# A nanobody against a Klebsiella type III secretion system protein

The site on this Klebsiella type III secretion system protein posed a problem of mixed chemistry. Aromatic and aliphatic side chains lay among charged and polar ones, across both helix and loop, so a binder had to cover greasy surface without stranding polar groups away from water. All structures and binding effects described here were computed, and none was measured.

Target sequence: MNTLQVPVINNSAAAPESSTVVNYFQDNSLLISKLSQSLKSNYLQDVDKRDVFDKDSEAYQVYGALTKLEQMASMNDVYRKENNIAGLQEINKLLKTIPSLA

Starting nanobody: QVQLQESGGGLVQAGGSLRLSCAAAGRSVRIYVVGWFRQAPGKEREFVGTMLWDDGSTYYADSVKGRFIISRDNAKNTVYLQMNSLKPEDTAVYYCAALASSYPNNEPKLYWGQGTQVTVSS

Modelled complex:
């Protein structure tokens, strides 16, 4: 089952960017950056890159997590540009369910 | 879904060179890591080398280091294995593998190609 489900919410309002949109976007961006840096600093340099193709390995888990964070960053940008508050809120909720790696 | 297709295998004399290709096909494919493996008859599959897609950094098995080079063409979602100074012990079926995702299921998954035969004659 895909544990990262980026919401597809068609709520394309033409309203100006609100402080709520900016705040969720910035909070999401900060969380993504902190989690990505933690994975890179604490784990990526220590894993055996030969093991990335073994689903049971730490290397697979680290690269899997990094790719999911990258996908969320991409959708964060999209939802910000669309003023899609619900999409931003869903990303925020998903990010807060990811355990700390630090 | 991602489909990996190897090509470029064949018969080559010892000391020769060969370049394998691995093309990733699918809807909006995103590649994160690629790798090459090989399997000789009656032996277990063996790691050859890997490349991280974001910065292009590579890592190789000791048995091929300095002789094999992984490269890529980002525009074609294609990775290559340049094999130089080939030896009879390099004879195997060569497989590419990738950690990748595609539309609509964005979950990163492991994909394997079907393999391409490389035969190095003495």
């Amino acid at each position: 089952m895909n544990t990262l489900q980026v919401p597809v919410i068609n709520n394309s309002a033409a309203a100006p960017e609100s402080s709520t949109v900016v705040n969720y976007f910035q909070d999401n961006s900060l969380l993504i950056s902190k989690l990505s840096q933690s994975l890179k600093s604490n784990y990526l340099q220590d894993v055996d890159k030969r093991d990335v193709f073994d689903k049971d390995s730490e290397a697979y888990q680290v690269y899997g997590a990094l790719t999911k964070l990258e996908q969320m960053a991409s959708m964060n940008d999209v939802y910000r540009k669309e003023n899609n508050i619900a999409g931003l809120q869903e990303i925020n909720k998903l990010l807060k369910t990811i355990p700390s790696l630090a | 879904q991602v489909q990996l297709q190897e090509s470029g295998g064949g018969l080559v004399q010892a000391g020769g060179s060969l370049r394998l290709s691995c093309a990733a096909a699918g809807r909006s494919v995103r590649i994160y890591v690629v790798g090459w493996f090989r399997q000789a008859p009656g032996k277990e599959r063996e790691f050859v080398g890997t490349m991280l897609w974001d910065d292009g950094s590579t890592y190789y098995a000791d048995s091929v280091k300095g002789r094999f080079i992984i490269s890529r063409d980002n525009a074609k979602n294609t990775v290559y294995l340049q094999m130089n100074s080939l030896k009879p012990e390099d004879t195997a079926v060569y497989y590419c593998a990738a950690l990748a995702s595609s539309y609509p299921n964005n979950e990163p998954k492991l994909y394997w190609g079907q393999g391409t035969q490389v035969t190095v004659s003495s």

Residues are numbered sequentially along each chain, not by an antibody scheme. The target's helices contributed Leu44, Tyr60, Tyr63, Gly64, Thr67, Glu70 and Gln71, and its loop included Lys49, Arg50, Val52, Phe53 and Asp54. Each variant was made from, and compared with, the best design so far, and was set aside unless stated otherwise.

## The helical edge

Y32S with P108N was predicted to bind worse than the starting nanobody. Tyr32 in CDR1 and Pro108 in CDR3 had both rested on the target's Thr67, and Tyr32 had hydrogen-bonded to its Gln71. Small polar replacements may have covered this helix less well, but the variant could not be placed reliably.

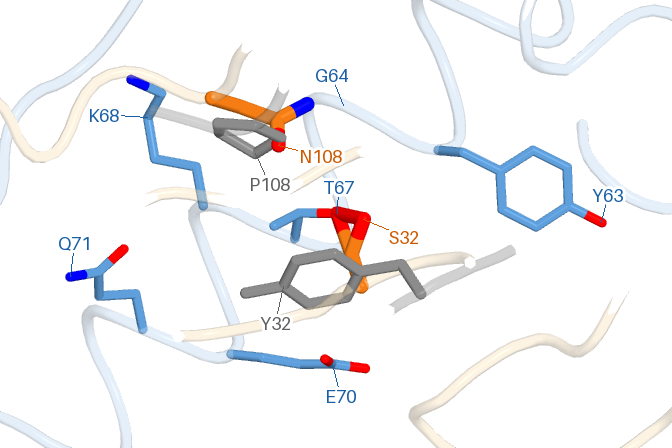
Y32S and P108N near the target's Thr67 and Gln71, with old side chains gray, new ones orange and target residues blue. These views use one predicted model apiece and draw its polar contacts as dashes; the text follows the consensus of the predictions, so the two can differ.

R30I with E107W was also expected to hurt, and its binding mode was uncertain. Isoleucine could not replace the salt bridge from Arg30 in CDR1 to the target's Glu70. Glu107 in CDR3 had made no consistent contact, though a bulky tryptophan there may have contributed.

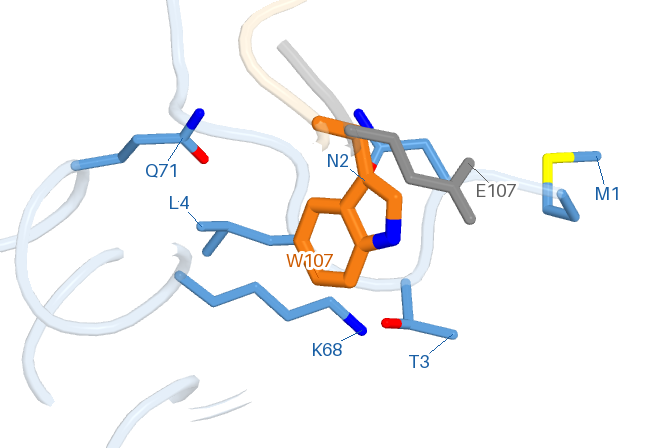
E107W near the target's Lys68, Gln71 and N-terminal residues, with the variant overlaid on the earlier pose.

## Around Tyr63 and the loop

With Y32F and L52H, predicted binding was essentially unchanged. Phe32 still lay against the target's Thr67 but lacked the hydroxyl to bond with its Gln71, and the backbone of the binder's Asn106 lost that partner too. In CDR2, His52 kept leucine's packing on the target's Tyr63 and added a hydrogen bond, so gains and losses may have cancelled.

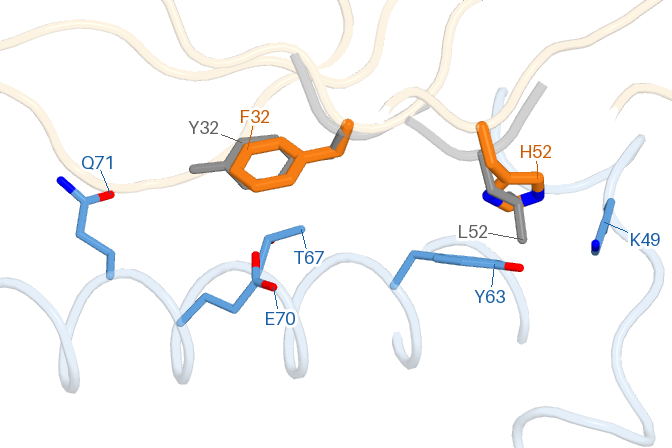
Y32F and L52H with the target's Tyr63, Thr67 and Gln71.

L52D alone was predicted to strengthen binding, and it was carried forward. Asp52 traded packing on the target's Tyr63 for a hydrogen bond to it, while the binder's Tyr32 lost its bond to the target's Gln71. A short carboxylate plausibly suited a spot near both a tyrosine hydroxyl and the target's positive Lys49.

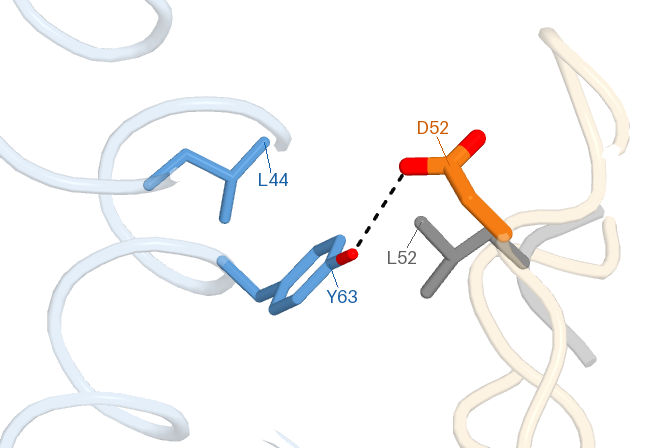
L52D beside the target's Leu44 and Tyr63.

Predicted binding was far weaker after V33K and G35E in CDR1. Val33 had nestled against the target's Val52, Phe53 and Tyr63, and Gly35 had just grazed that phenylalanine. No dependable pose emerged, but burying charges against this nonpolar patch would probably have been costly.

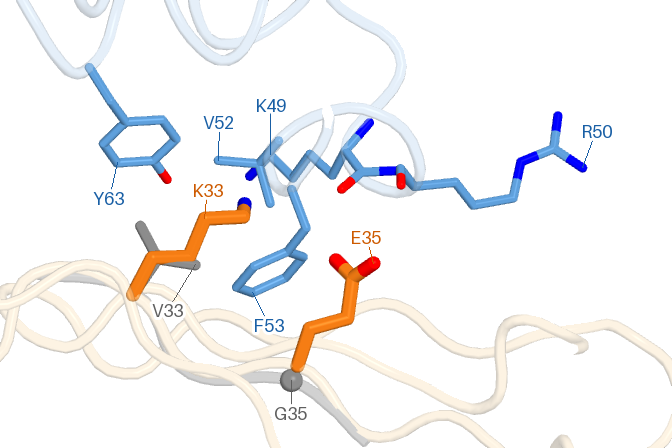
V33K and G35E near the target's Val52, Phe53 and Tyr63, with the variant superposed on the earlier pose.

G35S with S57F was predicted to bind much worse, again without a clear pose. Gly35 had only brushed the target's Phe53, as Ser57 in CDR2 had its Lys49. Either larger side chain might have lacked room, but such faint contacts did not explain the loss.

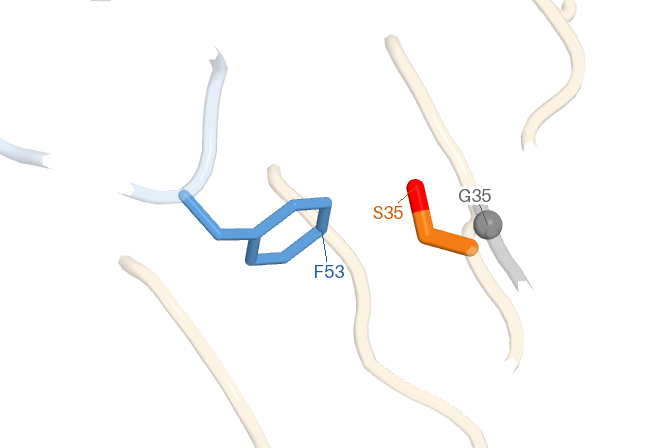
G35S next to the target's Phe53.

V33D with D52E reduced predicted binding. Aspartate put a charge where Val33 had met the target's hydrophobic patch, and glutamate lengthened the side chain that had bonded to the target's Tyr63. Either could have been responsible, and the new contacts remained uncertain.

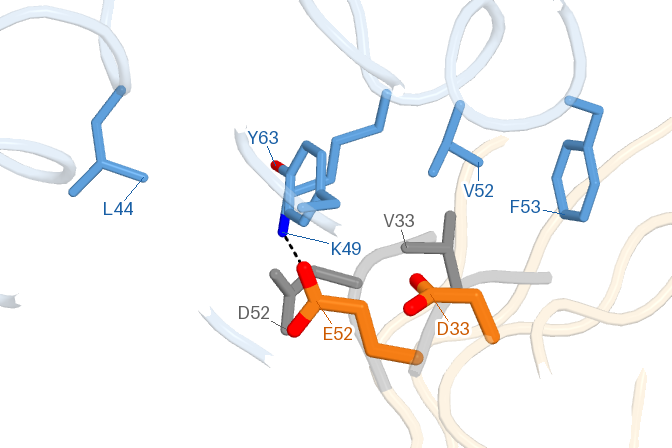
V33D and D52E near the target's Lys49, Val52, Phe53 and Tyr63.

Y32L with V33F was expected to help and became the best design so far. Leu32 leaned on the target's Tyr63, whereas tyrosine had leaned on its Thr67. Phe33 kept valine's partners and also reached the target's Lys49, with which the binder's Asp52 now formed a salt bridge in place of its bond to Tyr63. The binder's Leu99 lost contact with that tyrosine. Broader nonpolar coverage and the charge pair may both have contributed.

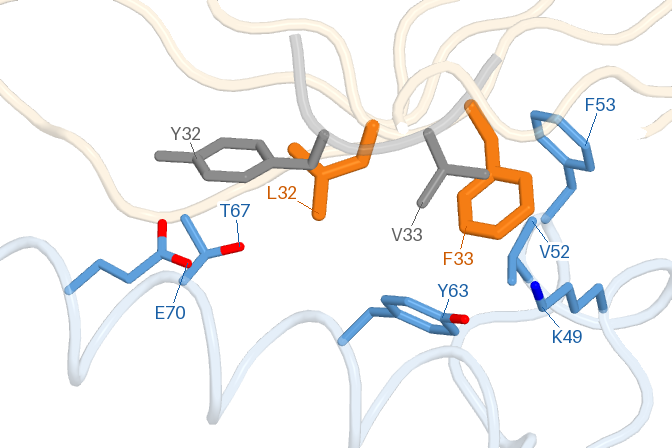
Y32L and V33F with the target's Lys49, Val52, Phe53 and Tyr63.

D52N with L99P was predicted to weaken binding sharply. Neutral Asn52 gave up the salt bridge to the target's Lys49. In CDR3, Leu99 had packed on the target's Tyr60, and Pro99 also met its Val52, Phe53 and Tyr63. However, the pose shifted, and the binder's Phe33, Pro108 and Leu110 each lost packing. The missing charge or proline's backbone constraint could have outweighed the new contacts.

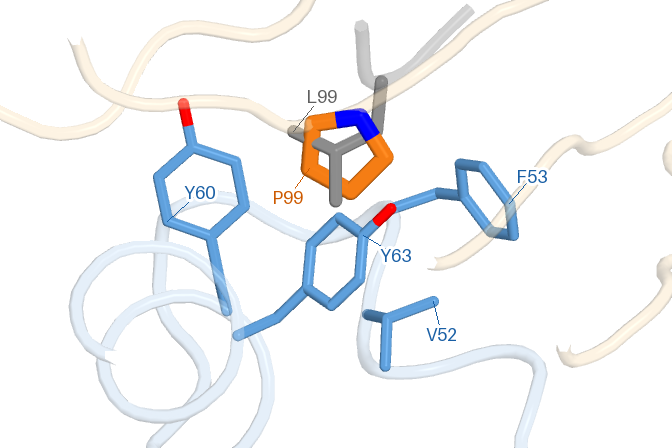
L99P among the target's Val52, Phe53, Tyr60 and Tyr63.

For F33W with N105T, predicted binding was greatly reduced, and no trustworthy pose was found. Phe33 had been fitted against the target's loop and Tyr63, whereas Asn105 in CDR3 had scarcely reached the target's Gln71. An oversized tryptophan was therefore the likelier cause, though it was not tested alone.

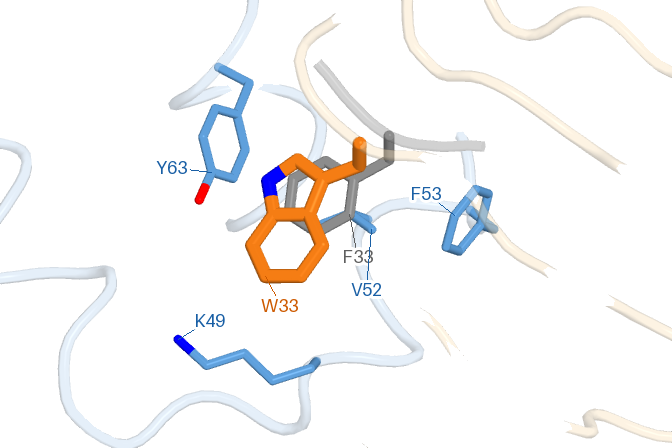
F33W beside the target's Lys49, Val52, Phe53 and Tyr63.

F33Y with L99D was expected to hurt badly. It added a hydroxyl to the ring lying on the target's hydrophobic patch and put a charge where Leu99 had touched the target's Tyr60. Both groups may have been costly to strip of water, although the pose was too uncertain to tell.

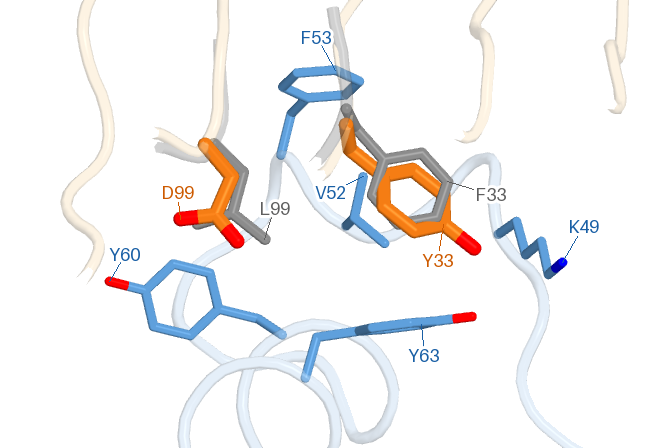
F33Y and L99D near the target's Phe53, Tyr60 and Tyr63, with the variant placed on the earlier pose.

D52L with A98G was predicted to bind far worse. The restored Leu52 lost the salt bridge to the target's Lys49 and hardly reached its Tyr63. Gly98 in CDR3, like alanine, only skimmed the target's Phe53. A new salt bridge from the binder's Asp62 to the target's Arg50 did not compensate. The result fitted a preference for aspartate at 52, though glycine may also have loosened CDR3.

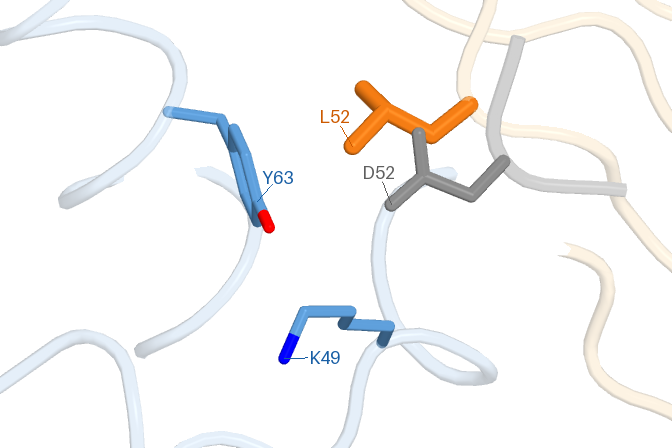
D52L with the target's Lys49 and Tyr63.

F33I by itself gave weaker predicted binding. Ile33 retained the target's Lys49, Val52 and Tyr63 but lost its Phe53, as did the binder's Thr50. The binder's Asp52 and Leu99 regained their contacts with the target's Tyr63, but in this setting that apparently did not offset poorer coverage of Phe53.

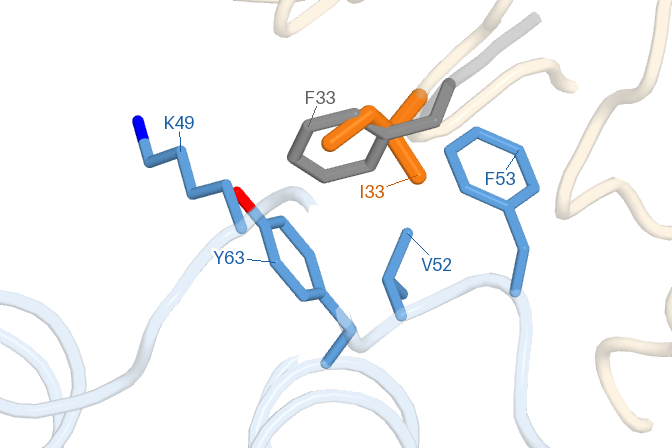
F33I against the target's Lys49, Val52, Phe53 and Tyr63.

## CDR3 and the surface around Tyr60

P108F with L110S improved predicted binding, and both mutations were kept. Pro108 had packed only on the target's Thr67, while Phe108 spread across its Tyr60, Tyr63 and Gly64 as well. Glycine leaves a helix surface open, which plausibly suited a flat ring. Ser110 gave up leucine's packing on the target's Phe53, Lys55 and Tyr60, but the binder's Leu99 picked up the target's Val52 and Phe53, and its Asp62 paired with the target's Arg50. Neither mutation could be credited alone.

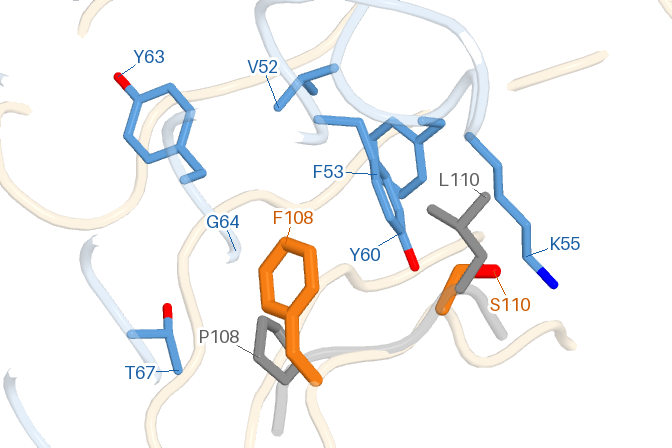
P108F and L110S with the target's Phe53, Tyr60, Tyr63, Gly64 and Thr67.

F33I with F108H was predicted to bind better and replaced the best design so far. Ile33 touched the target's Val52 and Tyr63, letting go of its Lys49 and Phe53. His108 covered less helix than phenylalanine but stayed on the target's Tyr60 and Gly64, and it made hydrogen bonds with Tyr60 involving each residue's backbone. The binder's Ser110 bonded to the target's Phe53 backbone, and Asp52 returned to the target's Tyr63, while the salt bridges from Asp52 and Asp62 disappeared.

Since F33I had been unfavorable earlier, the gain may have come from the new hydrogen bonds. Isoleucine may also have been easier to accommodate now that the binder's Leu99 covered the target's Phe53.

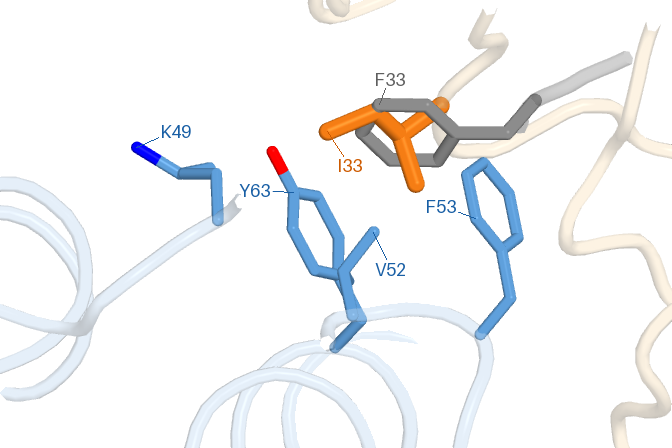
F33I near the target's Lys49, Val52, Phe53 and Tyr63.

After T50L and L99W, predicted binding was much weaker. In CDR2, Leu50 packed on the target's Lys49 and Arg50, where threonine had barely met the loop. Trp99 kept leucine's aromatic partners, added the target's Val52 and Gly64, and bonded to the Val52 backbone. Yet the binder's Arg30 lost the target's Glu70, and Leu32 and Ile33 came off the target's Tyr63. The extra bulk probably displaced CDR1.

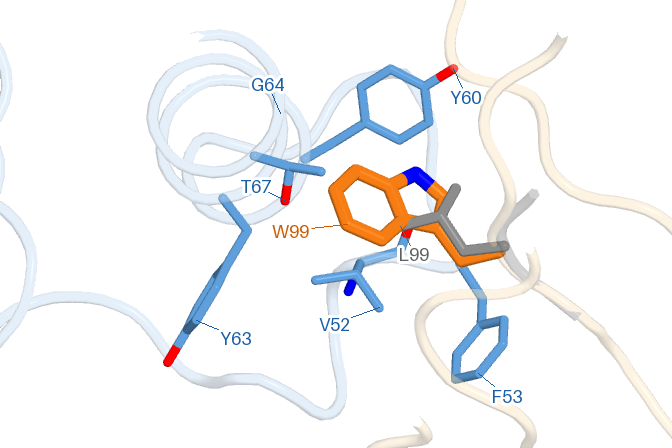
L99W among the target's Val52, Phe53, Tyr60 and Tyr63, with the old binder overlaid on the new pose.

H108P with K109E left predicted binding about the same. Pro108 kept the backbone hydrogen bond to the target's Tyr60 and packed on its Thr67 instead of Tyr60 and Gly64. Position 109 barely reached that tyrosine with either charge. The histidine side chain thus appeared replaceable, at least alongside Glu109.

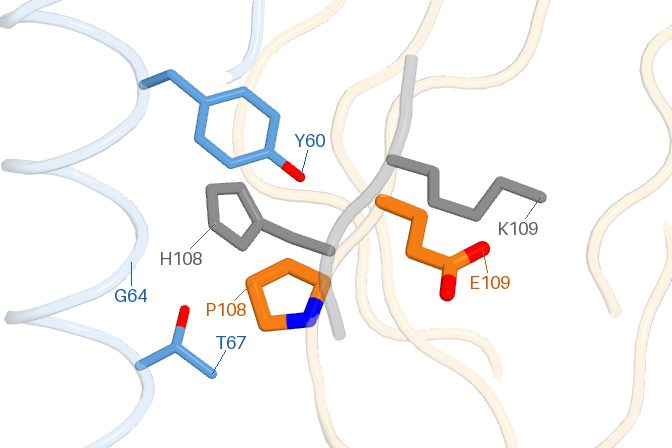
H108P and K109E near the target's Tyr60, Gly64 and Thr67.

## The complete interface

The best design overall carried Y32L, V33I, L52D, P108H and L110S. It had a confidently modelled interface and was predicted to bind far better than the starting nanobody.

Final nanobody: QVQLQESGGGLVQAGGSLRLSCAAAGRSVRILIVGWFRQAPGKEREFVGTMDWDDGSTYYADSVKGRFIISRDNAKNTVYLQMNSLKPEDTAVYYCAALASSYPNNEHKSYWGQGTQVTVSS

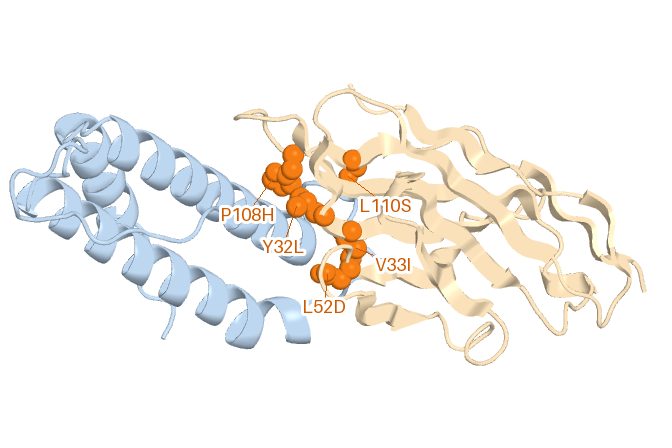
The final complex, with the target pale blue, the binder pale orange and side chains that differ from the start as orange spheres.

The predictions favored nonpolar coverage of the target's Val52, Phe53, Tyr60 and Tyr63. The binder supplied this with Leu32, Leu99 and either isoleucine or phenylalanine at 33, depending on its neighbors. Its Phe37, Ala97 and Trp112 also lay against the target's Phe53, and its Phe47 and Tyr59 against the target's Arg50.

Around that core, the favored designs had Arg30 paired with the target's Glu70 and a short acid at 52, able to reach the target's Tyr63 or Lys49. They also had a ring at 108 on the helix and, in that company, a small Ser110 near the target's Phe53 backbone.

The predictions argued against charge at binder positions 33 and 99, anything larger than phenylalanine at 33, proline or tryptophan at 99, and replacing Gly35, although all of these were tried only in pairs. Added contacts were not enough when they came with a loss of fit elsewhere.